An antibody Fv against an actinomycete acyl carrier protein

The antibody covered a patch of an actinomycete acyl carrier protein made up of one helix face, the loop that follows it, and a stretch near the C terminus. The surface mixed exposed hydrophobic side chains with several acidic ones. All structures and effects described here came from computation, and none from experiment.

Target: MEAQVRTILREHSGLGNAVRAIGIHDSLWLMGMTSAASVEVMLALESTFGFEFPDSELRHATFASIFSIVRSVRDLTGSVAR

Starting design: VH: EVQLQQSGPVLVKPGASVKISCKASGYDITLSKHHWVRQSNGKSLEWIGRIFALADDISYKHNFKDKASLTVDKSSSTAYMELHSLTSEDSAVYYCARLRENYWGQGTTLTVSS VL: QAVVTQESALTTSPGETVTLTCRSSTGTVATLRHINWVQEKPDHLFTGLIAGTSNRMPGVPARFSGSLIGDKAALTITGAQTEDEAIYFCALLQLPSYVFGGGTKLTVL

Co-folded model of the target and the binder:
Amino acid sequence: MEAQVRTILREHSGLGNAVRAIGIHDSLWLMGMTSAASVEVMLALESTFGFEFPDSELRHATFASIFSIVRSVRDLTGSVAR
Amino acid sequence: EVQLQQSGPVLVKPGASVKISCKASGYDITLSKHHWVRQSNGKSLEWIGRIFALADDISYKHNFKDKASLTVDKSSSTAYMELHSLTSEDSAVYYCARLRENYWGQGTTLTVSS
Amino acid sequence: QAVVTQESALTTSPGETVTLTCRSSTGTVATLRHINWVQEKPDHLFTGLIAGTSNRMPGVPARFSGSLIGDKAALTITGAQTEDEAIYFCALLQLPSYVFGGGTKLTVL
Repeated sequence: MEAQVRTILREHSGLGNAVRAIGIHDSLWLMGMTSAASVEVMLALESTFGFEFPDSELRHATFASIFSIVRSVRDLTGSVAR
Repeated sequence: EVQLQQSGPVLVKPGASVKISCKASGYDITLSKHHWVRQSNGKSLEWIGRIFALADDISYKHNFKDKASLTVDKSSSTAYMELHSLTSEDSAVYYCARLRENYWGQGTTLTVSS
Repeated sequence: QAVVTQESALTTSPGETVTLTCRSSTGTVATLRHINWVQEKPDHLFTGLIAGTSNRMPGVPARFSGSLIGDKAALTITGAQTEDEAIYFCALLQLPSYVFGGGTKLTVL
């Protein structure tokens, strides 16, 4: 899942290849992802993983890091880490 | 409190167009996906389309692409569906809904009669 | 695309437990986790009961619960009431749309 999220961020976040070096807890906002780019990332996540974000998850914190994105997608798709 | 308040019942002749309103309260209308669904007499529910205003993202069921037009007006917090070239087969109850969150408008009855 | 199947009709009595089911022809366990349940009462009044398979909507009585049973979604009414006589629809996500079942008419006698 993390690899797919990194691919989506590389293509849609405006951060490009810098995503390869971003740690999973690093702030995507401080790295320069805009609010507009985060909406594109959100739509790409929905398409890739086959789900919809509820509007309660459309918050700054959800898209703050690779970790927060992966956690939200796992919770919404019922994926369990084993 | 989340509420979706739809415009009242409409009686029109074949060939007409109608615009159904769906006023949202208790949330920012641009942050939610608004779906439109109809129920014809004695039939199951039929999905028409959705609009996500924040992303300017609109999707229609294939057979409604030329029948329906979806818009959102942020200033009035109102979603709209315009239906074109109406026939008697378009007579139904039409709903706006936030389907992911499972909130529904009260429905708008459309009657298309000669 | 997906076909969503529900019982066409069920009959129960006040105080009994009844379970309505919802199956998708193409659904997986993950897909079924996003099942919504909606109650239709006269005149065409729709009330959301359950979102996201198991989350009760605000104001919905505790006797309504949603769950997964195998590859089906289930709506259970524990201690049915006469006012629970209604039509119940399930809906599942099939991006960008939702697919609805044909509805279950619940009679409470």

Numbering runs sequentially along each chain rather than following an antibody scheme. Residues marked heavy or light belong to the antibody, and all others to the target.

At the start, heavy Lys33, Arg50 and Arg98 formed salt bridges with Glu46, Glu52 and Asp55, respectively. Heavy Phe52 and Leu54 lay against the helix at Val39, Met42 and Leu43, while light Leu93 and Leu95 covered the loop from Gly50 to Glu52.

1. The mutant combining heavy serine 32, arginine 50 and glutamate 101, each changed to tyrosine, was predicted to bind worse than the starting design. The old residues had hydrogen-bonded to Asp55 and paired with Glu52. In a different pose, heavy Tyr32 and Tyr101 bonded to the Phe51 backbone, and Tyr101 also to Glu46, while heavy Tyr50 only grazed Asp55. The new contacts apparently did not repay the loss of the original polar network.

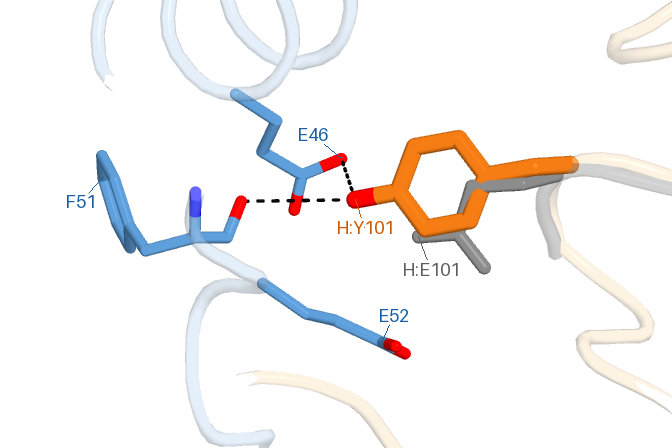
Heavy glutamate 101 to tyrosine near Glu46, Phe51 and Glu52, with the old binder laid onto the new pose (old side chain gray, new orange, target blue). Dashes in these pictures mark polar contacts in a single prediction; some don't hold up in repeat predictions, and the text doesn't count them.

2. With light leucine 95 to alanine, predicted affinity fell sharply. The leucine had rested on Gly50 and Glu52, whereas alanine met Gly50 and Phe51. Glu52 also lost its salt bridge to heavy Arg50 and gained a hydrogen bond from heavy His35. A methyl group was probably too small to cover this part of the loop.

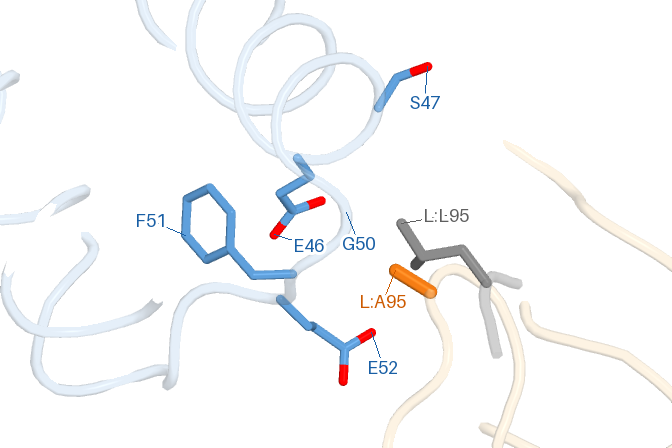
Light leucine 95 to alanine beside Gly50, Phe51 and Glu52.

3. Taken on its own, light histidine 34 to valine appeared to favor binding in the model, and it was carried forward. Histidine had hydrogen-bonded to the Leu76 backbone, while valine merely brushed Glu52. The contacts did not explain the gain, though a small nonpolar side chain may have fitted more easily than an imidazole.

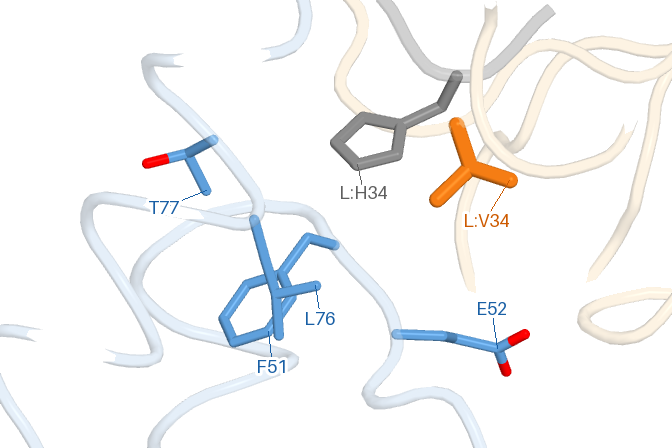
Light histidine 34 to valine near Phe51, Glu52, Leu76 and Thr77.

4. Relative to the best design so far, heavy leucine 31 to valine, heavy leucine 54 to phenylalanine, light arginine 33 to tyrosine and light tyrosine 98 to asparagine made the predicted interaction much weaker. The heavy substitutions changed few contacts. Light Arg33, however, had lain across Gly50, Phe51 and Thr77, and light Tyr98 had bonded to Glu52; neither replacement kept a steady contact. Light Leu93 also left the loop, and heavy Lys33 lost a salt bridge to Glu52. The loosened grip on the loop was the likeliest cause.

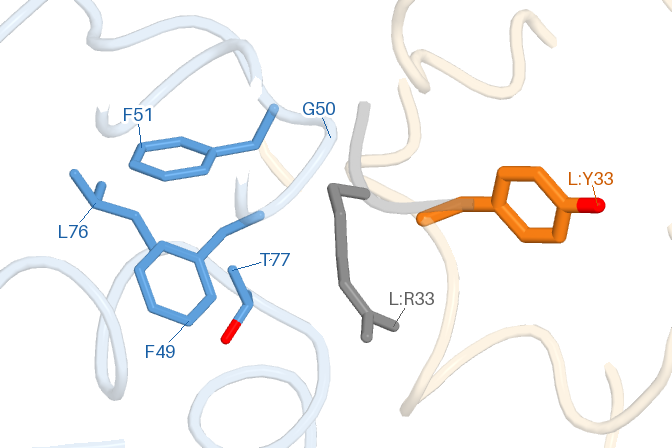
Light arginine 33 to tyrosine near Gly50, Phe51 and Thr77.

5. For heavy lysine 33 to arginine, heavy alanine 53 to proline and light threonine 53 to serine, predicted affinity went up, and all three were kept. Like the lysine, heavy Arg33 bridged Glu46 and Glu52, but it added a hydrogen bond to the Phe53 backbone, as a guanidinium with several donors can. Light Ser53 newly met Val80, and heavy Pro53 made no steady contact. Heavy Ala55 took over Leu43 from heavy Phe52, and heavy Arg50 lost its salt bridge. No substitution could be credited alone.

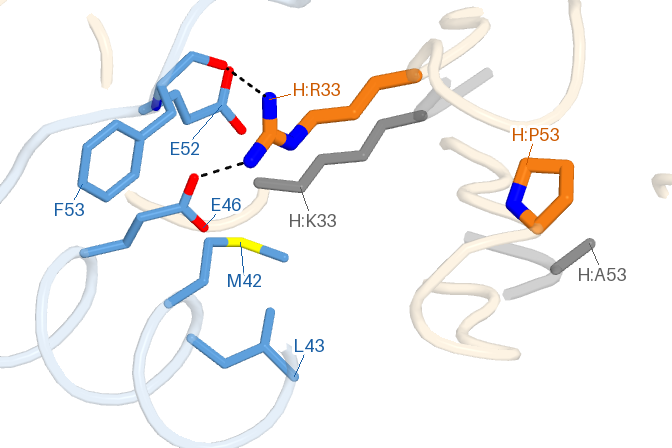
Heavy lysine 33 to arginine and alanine 53 to proline near Met42, Leu43, Glu46, Glu52 and Phe53.

6. Light isoleucine 35 to leucine made the antibody a poorer predicted binder than the best design so far. Neither residue steadily touched the target, and heavy Arg50 even regained its bridge to Glu52. The contacts offered no explanation; the altered branching may have disturbed the antibody's own packing.

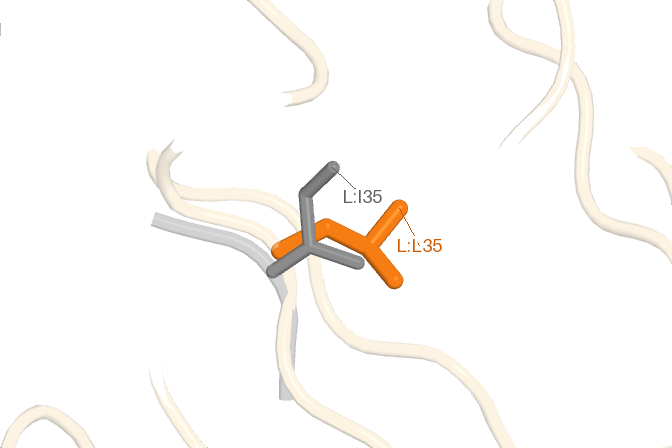
Light isoleucine 35 to leucine, with no target residue close enough to draw.

7. The mutant with heavy serine 32 to alanine, light isoleucine 35 to leucine and light asparagine 55 to lysine was judged worse in computed binding. Removing the serine hydroxyl removed a hydrogen bond to Asp55, and neither light position made steady contact before or after. Because light Leu35 had been unfavorable alone, the cost of the lost bond remained uncertain.

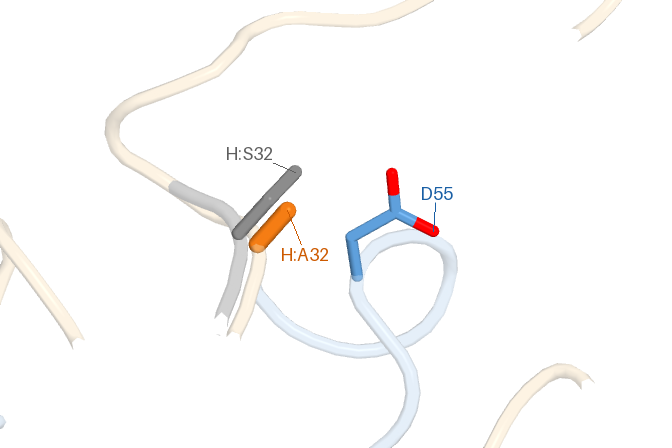
Heavy serine 32 to alanine beside Asp55.

8. With heavy leucine 31 to proline, heavy arginine 100 to methionine and light arginine 33 to lysine, affinity was expected to decrease greatly. The proline sat closer to Asp55 and Leu58. Methionine still lay on Glu52 but lacked the arginine's hydrogen bond to that backbone and its contact with Pro54. Light Lys33 only grazed Thr77, where arginine had covered Gly50, Phe51 and Thr77 and bonded to the Phe49 backbone. Both chains thus held less of the loop, which plausibly accounted for the drop.

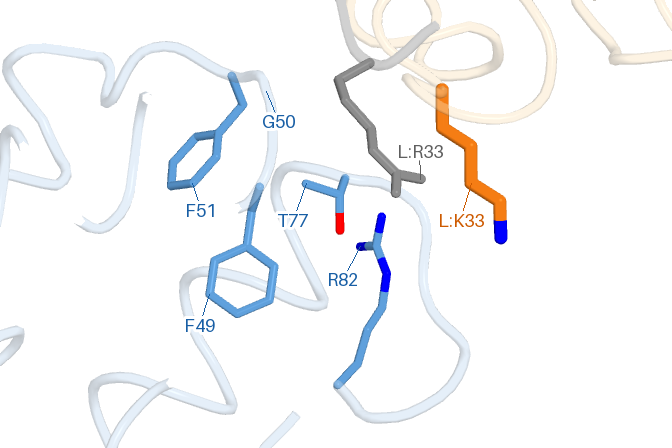
Light arginine 33 to lysine near Phe49, Gly50, Phe51 and Thr77.

9. By itself, heavy glutamate 101 to valine appeared to disfavor modelled binding strongly. The glutamate had looked awkward so near the like charge of Asp55, but it bonded to that residue's backbone and rested on Pro54. Valine made no steady contact, and the pose changed. The anchoring probably outweighed any repulsion.

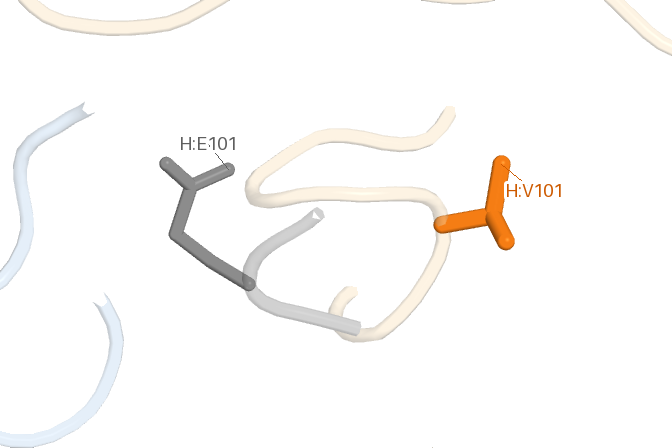
Heavy glutamate 101 to valine, with the old binder laid onto the new pose and no target residue close enough to draw.

10. Heavy alanine 55 to histidine, heavy arginine 100 to serine and light serine 53 to tyrosine made the predicted interaction far weaker, and the complex could not be placed reliably. Two small residues, resting on Leu43 and Val80, had become rings, and the arginine spanning Glu52 and Pro54 had been shortened. Crowding or lost anchoring could have been responsible.

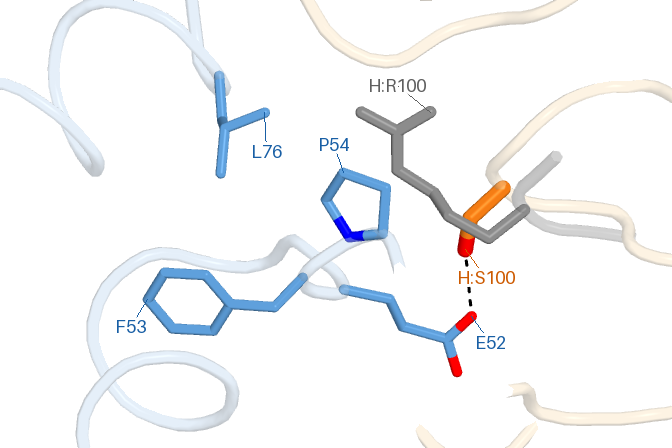
Heavy arginine 100 to serine near Glu52, Phe53 and Pro54.

11. For heavy serine 32 to glycine, with light arginine 33 to leucine, valine 34 to phenylalanine and serine 54 to threonine, predicted affinity went down steeply. Glycine gave up the bond to Asp55, and heavy Glu101 lost its backbone bond there too. Light Leu33 left the loop for Val80 and Ala81, light Phe34 met Phe51 as valine had, and light Thr54 lost the serine's contact with Ala81. New hydrophobic contact seemed a poor exchange for those hydrogen bonds.

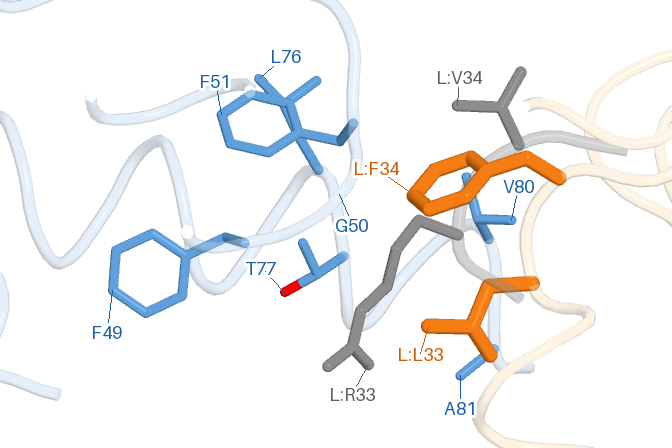
Light arginine 33 to leucine and valine 34 to phenylalanine near Phe51, Thr77, Val80 and Ala81.

12. Heavy tyrosine 27 to phenylalanine, serine 32 to histidine and leucine 54 to serine, together with light leucine 95 to isoleucine, gave a much poorer predicted binder. The pose changed: heavy His32 went from the serine's place at Asp55 to Phe51 and Glu52, and light Ile95 sat on Asp55, away from Gly50 and Glu52. Heavy Ser54 lost Val39, and heavy Phe27 lost a marginal contact with Asp55. The rearrangement could not be traced to one substitution.

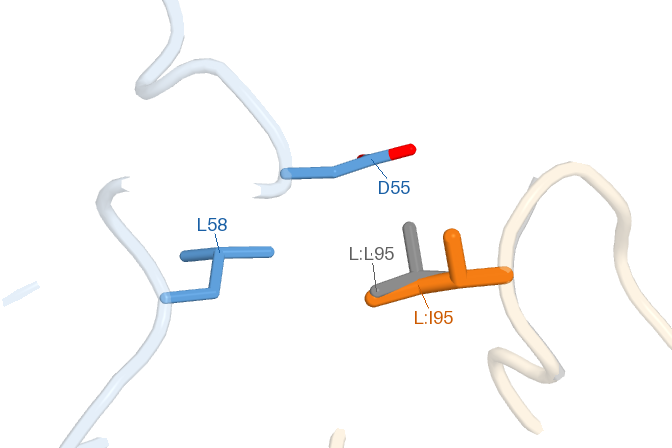
Light leucine 95 to isoleucine near Asp55 and Leu58, with the old binder laid onto the new pose.

13. The mutant with heavy leucine 54 to tyrosine was judged about equivalent to the best design so far in computed binding, and leucine stayed. The ring kept Val39 and reached Met42 and Leu58 as well. This site apparently had room for an aromatic, but the extra contact brought no clear benefit.

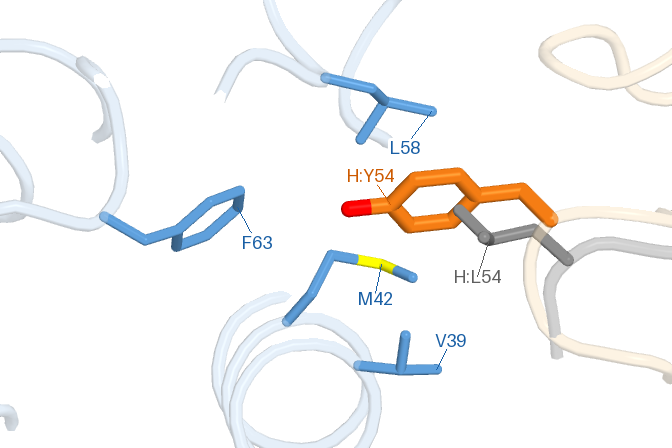
Heavy leucine 54 to tyrosine against Val39, Met42 and Leu58.

14. With heavy arginine 33 to asparagine, heavy leucine 54 to arginine, light serine 53 to aspartate and light serine 54 to glycine, affinity was expected to decrease markedly, and no dependable pose emerged. Asparagine could not replace the salt bridges to Glu46 and Glu52. Charges had also been introduced where side chains had met the nonpolar Val39 and Val80, and the side chain touching Ala81 was gone. Any of these might have contributed.

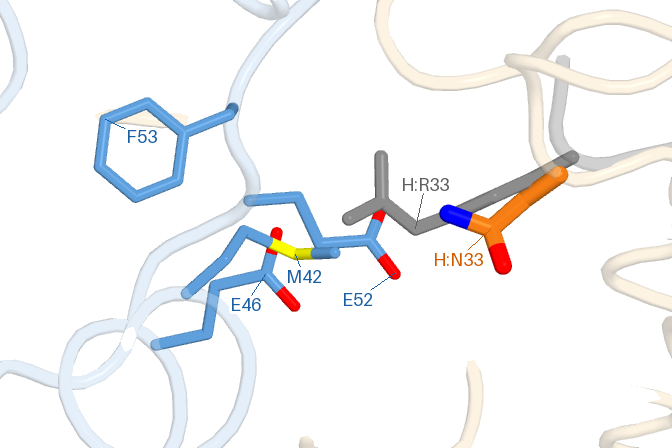
Heavy arginine 33 to asparagine near Glu46, Glu52 and Phe53, with the mutant laid onto the earlier design's pose.

15. Taken together, heavy threonine 30 to isoleucine, heavy aspartate 56 to glycine, light leucine 32 to phenylalanine and light arginine 33 to lysine appeared to favor modelled binding, and all were kept. The first three positions made no steady contact before or after. Light Lys33 lost the arginine's bond to Phe49 but, unlike in mutant 8, stayed on Gly50, Phe51 and Thr77. Light Val34 left Phe51. Heavy Arg50 bridged Glu52 again, though it had also done so in poorer mutants. The contacts did not explain the gain; removing an aspartate may have helped against this acidic surface.

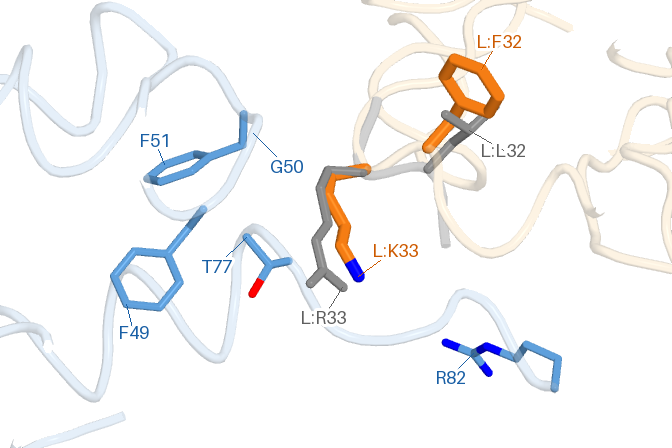
Light arginine 33 to lysine and leucine 32 to phenylalanine near Gly50, Phe51 and Thr77.

Mutant 15, which also carried the substitutions of mutants 3 and 5, was the best design overall. It had a confidently modelled interface and was predicted to bind far better than the starting design.

Final design: VH: EVQLQQSGPVLVKPGASVKISCKASGYDIILSRHHWVRQSNGKSLEWIGRIFPLAGDISYKHNFKDKASLTVDKSSSTAYMELHSLTSEDSAVYYCARLRENYWGQGTTLTVSS VL: QAVVTQESALTTSPGETVTLTCRSSTGTVATFKVINWVQEKPDHLFTGLIAGSSNRMPGVPARFSGSLIGDKAALTITGAQTEDEAIYFCALLQLPSYVFGGGTKLTVL

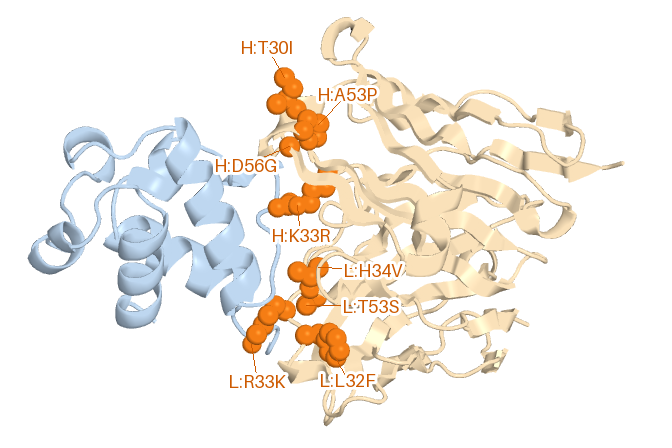
The final complex, with the target pale blue, the binder pale orange and side chains that differ from the start as orange spheres.

The predictions favored a binder that met Glu46, Glu52 and Asp55 with positive charge and hydrogen-bonded to the loop backbone. Arginines at heavy 33, 50, 98 and 100 served this purpose, supported by the hydroxyls of heavy Ser32 and light Tyr98, and by heavy Glu101 despite its charge. The loop around Gly50 and Phe51 was best covered by leucines at light 93 and 95 and a long basic residue at light 33, with valine preferred to histidine at light 34. The helix face took heavy Phe52, either leucine or tyrosine at heavy 54, and a small heavy Ala55, while light Ser53 and Leu68 met Val80.

The clearest changes to avoid, each unfavorable alone in the predictions, were alanine at light 95, valine at heavy 101 and leucine at light 35. Evidence from combined substitutions also argued against removing the arginines at heavy 33 and 100, or putting bulky or charged residues at heavy 55 and light 53.